Side-chain replacements in a nanobody directed at an antibiotic biosynthesis monooxygenase

The starting design was a 116-residue nanobody that lay against a mostly helical face of an antibiotic biosynthesis monooxygenase from Sphingomonadales. All structures and outcomes described here came from computation, and no affinity was measured. Both chains are numbered sequentially, without an antibody numbering scheme.

Target sequence: MIRSARWIELVACPGRERDVAAFLIDALPVAQRDEGVRCWFGIRLDHSTFAIFYAFDSGEVGEAQFSAAFAEVLKDRSGSLLSQEPKIRSADVLAAKLREGD

Starting nanobody: QVQLVESGGGLVQPGGRLRLSCAASGFTSNNIYMQWYRQSPGTERELVAAISTVYGYIDYGDSVKGRFTISRDNAKTTVYLEMNSLKPEDTATYYCSASYEWRRYWGRGTQVTVSS

Predicted complex (target, then binder):
């Protein structure tokens, strides 16, 4: 049962918006291999602002794997891509709906 | 072994059209971000068009919007660039690129020449 979520907000440097979009799109296969990640969204909120939202079961294994891989690449690249530090928020999931079997 | 194979370049008159193809192989998933870049002598590579193969997110460089169309054949993992209303300024080497898990791969490029 989905219990936990993470929201990560990324603000691109001027002229780097396409690079941030690519960075998020490239993350999808890593998220897909992590069985603990129940849903994952790479999001563009506006011209310069992007986000990742993902949710997972209680228990730390899946979150740790994706989060560690992403944090490492983000640390390596954030100085040239982002105009401010990533804004990371953890959340409890109060209600969820996912379509099954499709 | 990741491979990107471009085809479809050539010589064309102004106002003409060409279709470039890029066949991708050796990836473990069809969830890749495919891109076309171009470069003229003395310039930096510039993004022409991009498509994500699962969700179909599409982006175009400002200089080609409305004239070029990127598309994908999911069954063959091939990406196409339809180039219409070609101008001499579109003369360049066109490179297929793909990224996957924050790694970037390049094709060898195909020449497009637009002249009378």
């Amino acid at each position: 049962m989905i219990r936990s979520a993470r929201w990560i907000e990324l603000v691109a440097c001027p002229g780097r918006e396409r690079d941030v979009a690519a960075f998020l799109i490239d993350a999808l296969p890593v998220a897909q291999r992590d069985e603990g990640v129940r849903c994952w969204f790479g999001i563009r909120l506006d011209h310069s602002t992007f986000a990742i939202f993902y949710a997972f079961d209680s228990g730390e294994v899946g979150e740790a794997q994706f989060s560690a891989a992403f944090a490492e690449v983000l640390k390596d690249r954030s100085g040239s891509l982002l105009s401010q530090e990533p804004k990371i928020r953890s959340a409890d999931v109060l209600a969820a709906k996912l379509r099954e079997g499709d | 072994q990741v491979q990107l194979v471009e085809s479809g370049g050539g010589l064309v008159q102004p106002g003409g059209r060409l279709r470039l193809s890029c066949a991708a192989s050796g990836f473990t998933s069809n969830n890749i971000y495919m891109q076309w870049y171009r470069q003229s002598p003395g310039t930096e590579r510039e993004l022409v068009a991009a498509i994500s193969t699962v969700y179909g997110y599409i982006d175009y460089g400002d200089s080609v919007k409305g004239r070029f169309t990127i598309s994908r054949d999911n069954a063959k993992t091939t990406v196409y660039l339809e180039m219409n209303s070609l101008k001499p300024e579109d003369t360049a080497t066109y490179y297929c690129s793909a990224s996957y898990e924050w790694r970037r791969y390049w094709g060898r490029g195909t020449q497009v020449t637009v002249s009378s």

In CDR3 of the binder, W102 lay among target F23, D26, A27, V30, F70 and V73, hydrogen bonding to the F23 backbone and, through its own backbone, to R77. Binder E101 made a backbone-to-backbone hydrogen bond with target D26, touched P29 and V30, and formed a salt bridge with R33. Binder S99 also hydrogen bonded to D26, and Y100 rested on P29.

In CDR1, binder N31 touched target L28 and hydrogen bonded to Q32, while Y33 covered A22 and I25. From CDR2, Y57 also met target I25, and D59 formed a salt bridge with R18, which was further held by the backbone of framework Y60. Each variant was compared with its parent, the best design up to that point.

The first variant combined S52T in CDR2 with E101A in CDR3 and was predicted to be tolerated, performing about as well as the starting design, which remained the parent. Threonine, with its extra methyl group, settled against target I25, which serine had only grazed. Alanine kept the backbone bond to D26 but gave up P29, V30 and the R33 salt bridge, while binder W102 gained contact with R77. Gains and losses may have cancelled.

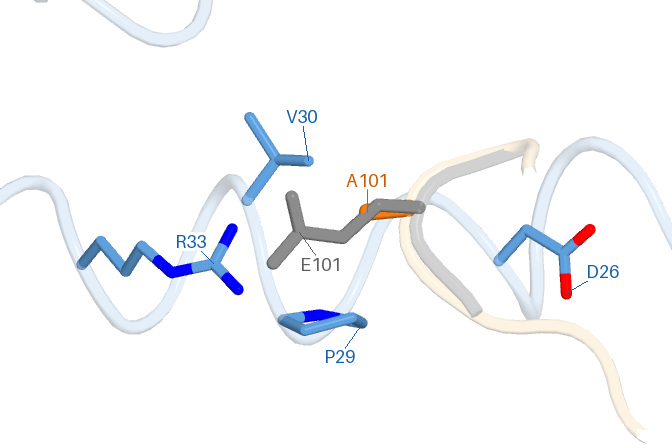
Binder E101A beside target D26, P29, V30 and R33, with the old side chain in gray, the new one in orange and target residues in blue. Only one of the repeated predictions is pictured each time, with dashes for its possible hydrogen bonds; only those that persist from model to model count as bonds in the text.

S52T together with Y100F in CDR3 outperformed the starting design in silico and became the parent. T52 again met target I25, and phenylalanine rested on P29 as tyrosine had. Both replacements added nonpolar character beside nonpolar target residues, a plausible source of the gain, although neither was tested alone.

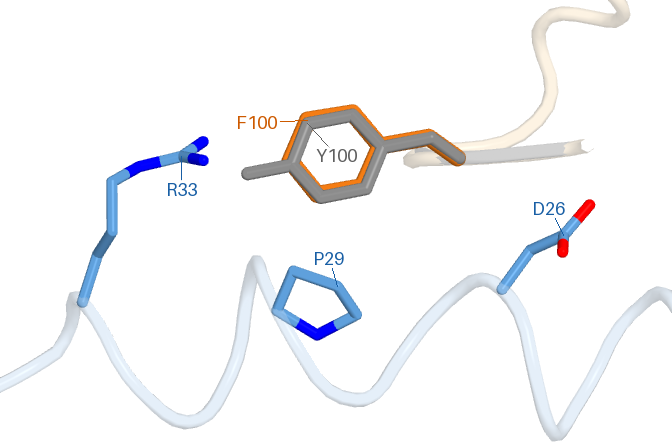
Binder Y100F with target D26, P29 and R33.

N31D in CDR1, paired with E101S, was predicted to destabilize the complex severely. No reliable binding geometry emerged. In the parent, N31 touched target L28, and E101 reached V30 and R33. Serine could not keep the salt bridge, but alanine had lost it without such a collapse, so the new charge beside the nonpolar L28 may also have mattered.

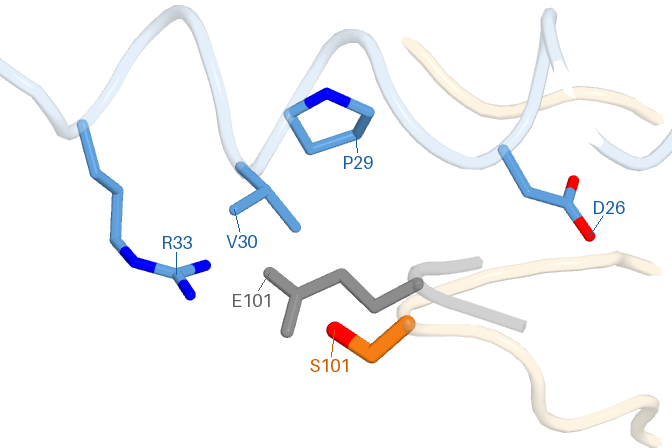
Binder E101S, laid onto the parent's pose, with target D26, P29, V30 and R33.

The CDR3 replacements S99F and F100L were predicted to be highly damaging, and the nanobody could no longer be placed with confidence. Phenylalanine at 99 lacked the hydroxyl that had bonded to target D26 and brought a bulky ring toward that carboxylate. Leucine at 100 removed the flat aromatic face that had suited P29.

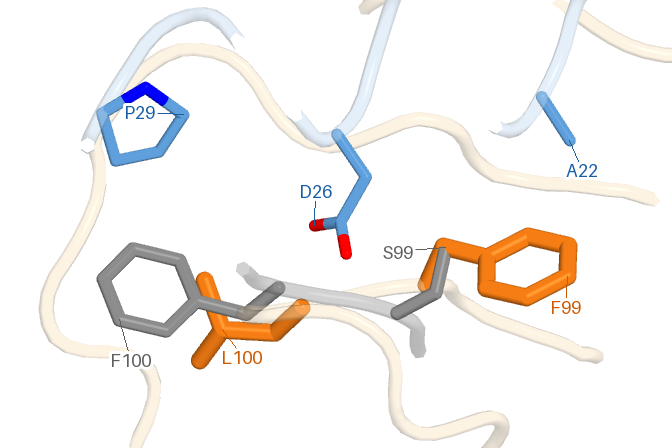
Binder S99F and F100L with target A22, D26 and P29.

With N31H and the CDR2 replacement D59W, the nanobody underperformed badly in silico. It adopted a different pose, in which H31 met target R33 rather than L28, and W59 found no lasting partner. Losing the salt bridge from D59 to R18 may have released one end of the interface.

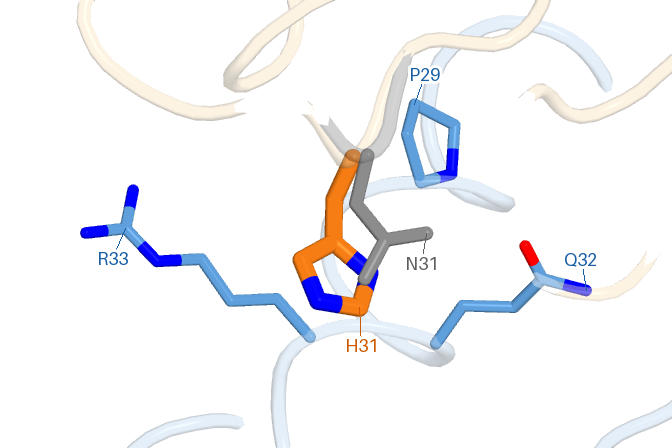
Binder N31H with target P29, Q32 and R33, the parent laid onto the variant's pose.

S99G and E101D, both in CDR3, were predicted to destabilize the complex. Glycine lost the hydrogen bond to target D26 and scarcely reached it, whereas aspartate kept the D26 backbone bond, the V30 contact and the R33 salt bridge. Binder R104 newly paired with D26, and W102 touched A69, but these additions apparently did not make up for the missing hydroxyl or the shorter acid.

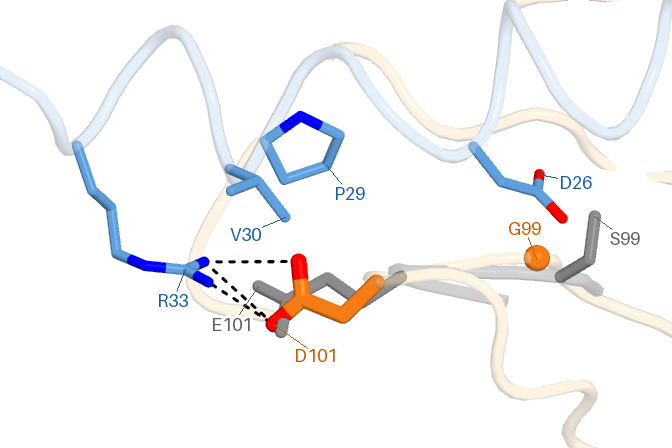
Binder E101D and S99G with target D26, P29, V30 and R33.

E101D with R104Q, further along CDR3, underperformed the parent in silico. Position 104 had no persistent target contact before or after. Aspartate retained the salt bridge to target R33 but this time lost V30 and the D26 backbone bond, while binder W102 gained contact with R77. Being one methylene shorter than glutamate, it may have had difficulty holding all of these partners at once.

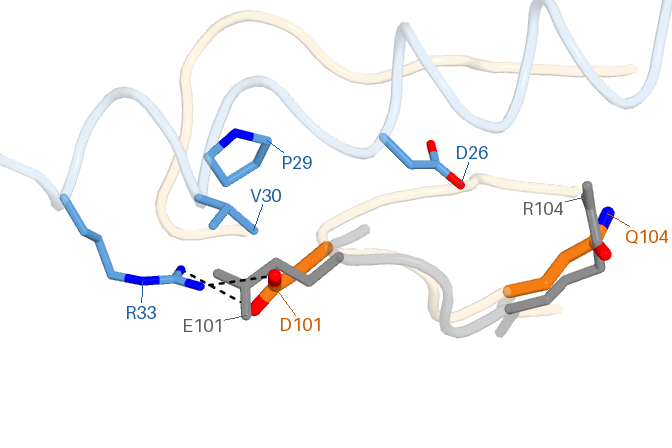
Binder E101D and R104Q with target D26, P29, V30 and R33.

A large predicted destabilization followed S99A and F100Y, and the pose became uncertain. Tyrosine at 100 had already sat against target P29 in the starting design. Suspicion therefore fell mainly on alanine at 99, which could not hydrogen bond to D26.

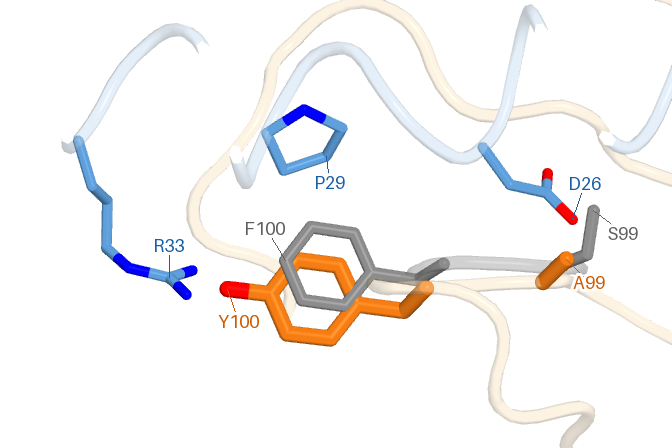
Binder F100Y and S99A with target D26, P29 and R33.

Y57F in CDR2 and E101D were together predicted to be very damaging, yielding no dependable model of the complex. Earlier variants carrying D101 had kept a defined pose, which pointed to Y57F or to the combination. The parent's contact between Y57 and target I25 did not explain why the hydroxyl should matter.

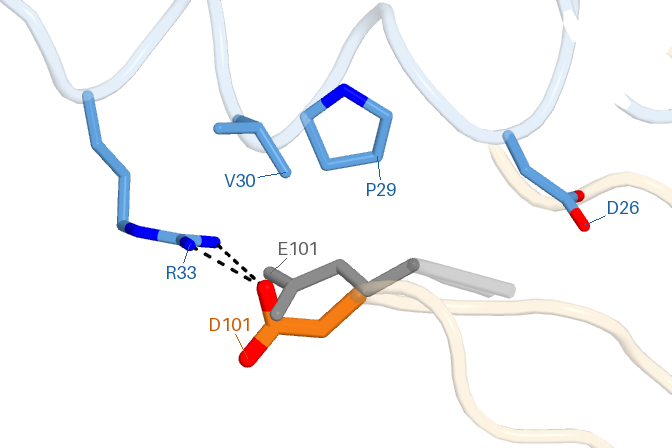
Binder E101D with target D26, P29, V30 and R33.

The variant carrying S99R and W102Y in CDR3 underperformed by a wide margin in silico. Its position on the target was unresolved. Tyrosine offered a smaller ring to the patch around target F23, V30, F70 and V73, and lacked the indole NH suited to bonding with the F23 backbone. Arginine could complement D26 in charge, but may have been too long for the space serine occupied.

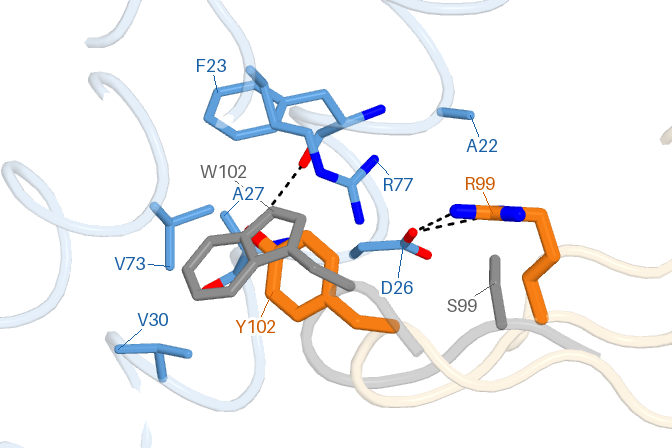
Binder W102Y and S99R with target A22, F23, D26, A27, V30, V73 and R77.

N31D and D59K were predicted to destabilize the complex greatly, leaving no credible pose. Lysine put a positive charge where D59 had paired with target R18, probably turning attraction into repulsion. Aspartate at 31 again introduced a charge at the position that had touched L28.

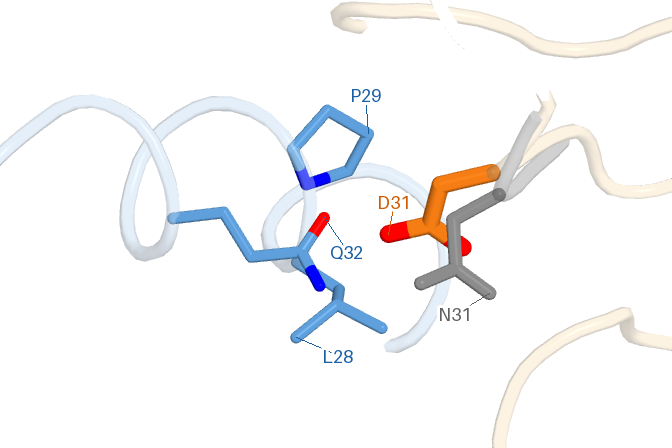
Binder N31D, laid onto the parent's pose, with target L28, P29 and Q32.

Combining N31T with Y57R was predicted to do substantial damage, and no binding mode could be trusted. Arginine substituted a flexible, charged chain for the ring that had covered the hydrophobic target I25. Threonine introduced branching near L28, although its share of the effect could not be separated.

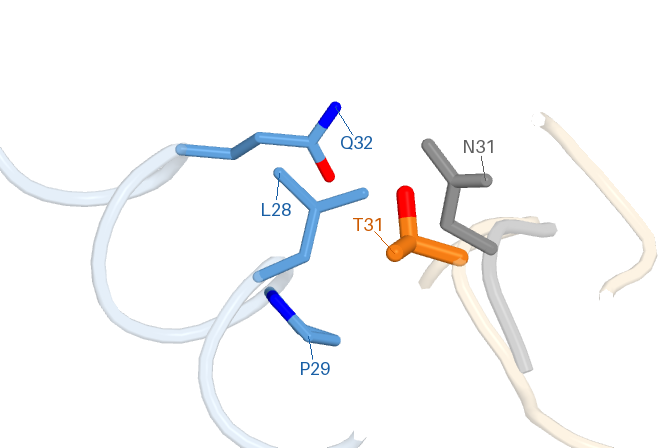
Binder N31T, laid onto the parent's pose, with target L28, P29 and Q32.

Y33L in CDR1 with Y57V in CDR2 fell far short of the parent in silico. The model did not settle on a pose. Both tyrosines had lain against target I25, with Y33 also covering A22, and smaller aliphatic side chains probably lacked their reach and broad surface.

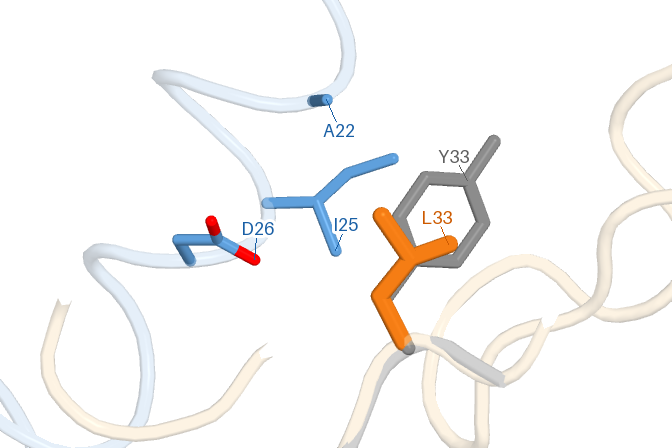
Binder Y33L, laid onto the parent's pose, with target A22, I25 and D26.

S99T and E101Y were predicted to be strongly destabilizing, with no well-defined complex remaining. Threonine retained a hydroxyl for target D26, but its added methyl may have crowded the site. Tyrosine at 101 removed the charge that had paired with R33 and added bulk beside V30.

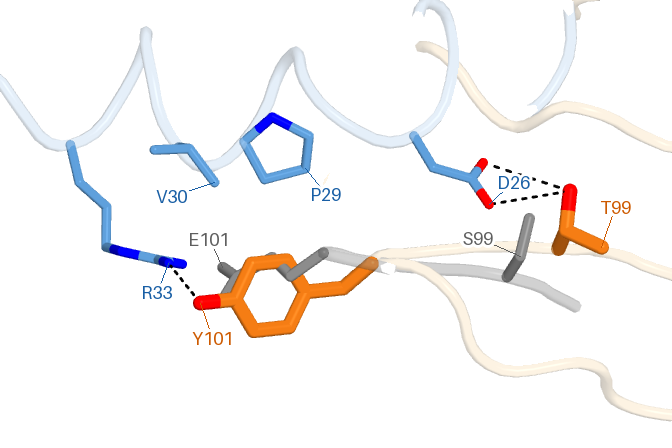
Binder E101Y and S99T with target D26, P29, V30 and R33.

When D59E was joined with E101H, the variant underperformed markedly in silico and lacked a convincing pose. Glutamate preserved the charge facing target R18, though its extra length may have altered the pairing. Histidine could not supply the negative charge that E101 had presented to R33.

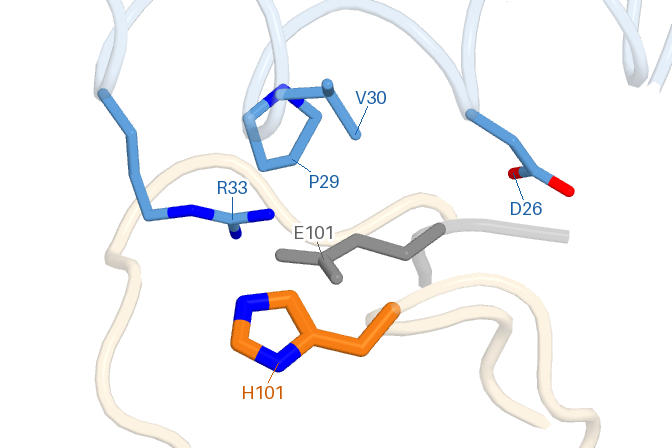
Binder E101H, laid onto the parent's pose, with target D26, P29, V30 and R33.

S99D with F100L was predicted to be severely damaging. The nanobody's placement was again unreliable. Aspartate set a carboxylate where serine had bonded to target D26, a likely repulsion, while leucine removed the ring that had lain over P29.

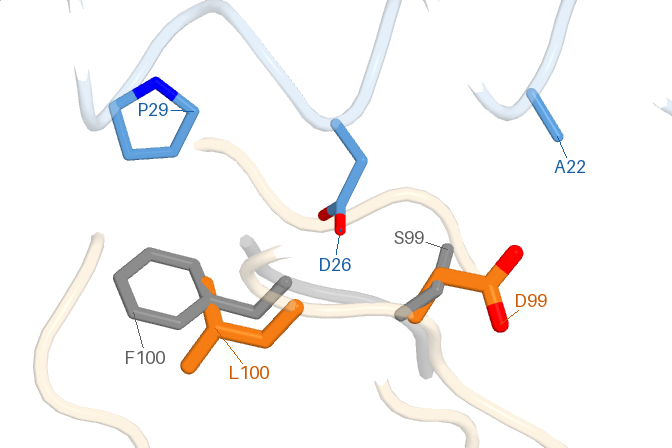
Binder F100L and S99D with target A22, D26 and P29.

S29R in CDR1 and T52V in CDR2 brought a large predicted loss of stability, and no firm pose was found. Binder S29 had only brushed target P29 and Q32, so arginine may have been too large there or too near R33. Valine resembled threonine in shape and should have suited I25, so the contacts offered no clear explanation for any cost at 52.

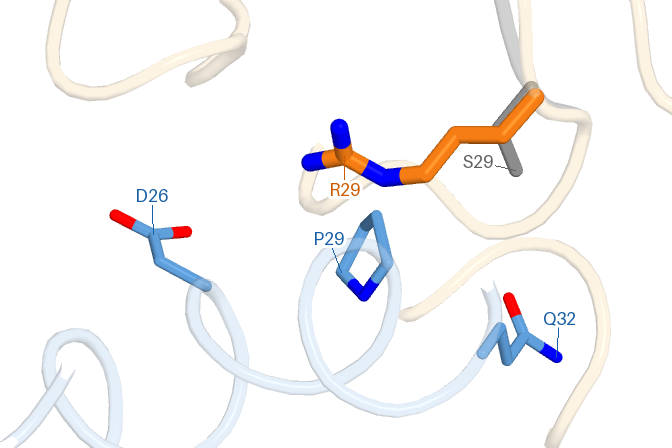
Binder S29R, laid onto the parent's pose, with target D26, P29 and Q32.

N31S in CDR1 and V54Q in CDR2 were predicted to be advantageous, and this variant became the parent. Asparagine at 31 had touched only target L28 in the previous parent, whereas serine met L28 and P29 and hydrogen bonded to Q32. Valine at 54 had no stable contact, but the longer, polar glutamine also bonded to Q32. Binder D59 lost its close packing with R18 while keeping the salt bridge. The two bonds to Q32 plausibly accounted for the gain, which could not be assigned to either replacement alone.

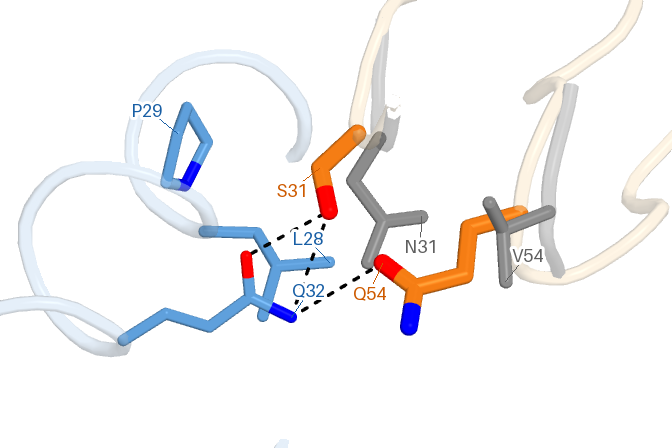
Binder N31S and V54Q with target L28, P29 and Q32.

Y33V and E101Y, introduced into this new parent, underperformed it greatly in silico. No trustworthy pose remained. Valine was probably too short to cover target A22 and I25 as Y33 had, and tyrosine at 101 could not reproduce the salt bridge to R33.

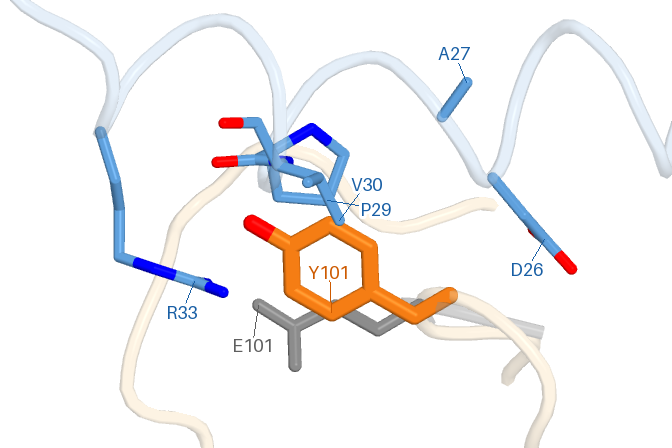
Binder E101Y, laid onto the parent's pose, with target D26, A27, P29, V30 and R33.

The best design overall therefore carried N31S, S52T, V54Q and Y100F. It far outperformed the starting design in silico, and its interface, in which framework L47 also touched target R18, was predicted with confidence.

Final nanobody: QVQLVESGGGLVQPGGRLRLSCAASGFTSNSIYMQWYRQSPGTERELVAAITTQYGYIDYGDSVKGRFTISRDNAKTTVYLEMNSLKPEDTATYYCSASFEWRRYWGRGTQVTVSS

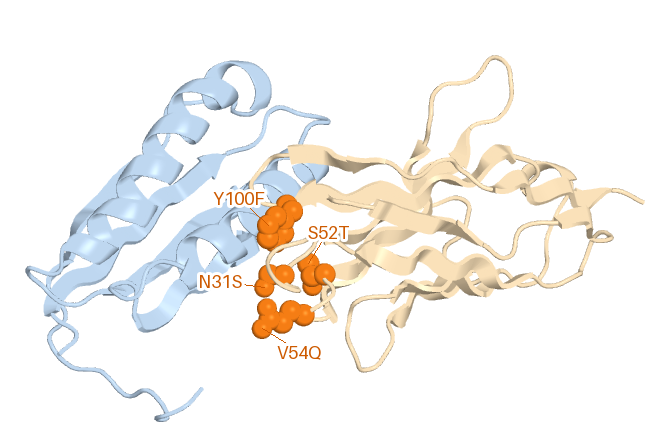
The whole final complex, with the target in pale blue, the binder in pale orange and the side chains that differ from the start as orange spheres.

For this target, the predictions favored a CDR3 with tryptophan at 102 for the patch around target F23, V30, F70 and V73, a small hydroxyl-bearing serine at 99 for D26, and phenylalanine at 100 over P29. Glutamate at 101 best served R33 and V30, although alanine was tolerated alongside S52T. Around target I25 they favored tyrosines at binder 33 and 57 with threonine at 52, and at the edges, aspartate at 59 for R18 and serine at 31 with glutamine at 54 for Q32.

Because replacements came in pairs, individual preferences remained inferences. The predictions argued against replacing S99, exchanging the interface aromatics for smaller or charged side chains, putting rings at 101, removing the acid at 59, or adding charge at 29 or 31. They favored modest changes that extended nonpolar contact or supplied hydrogen bonds to target Q32 while leaving the central CDR3 contacts intact.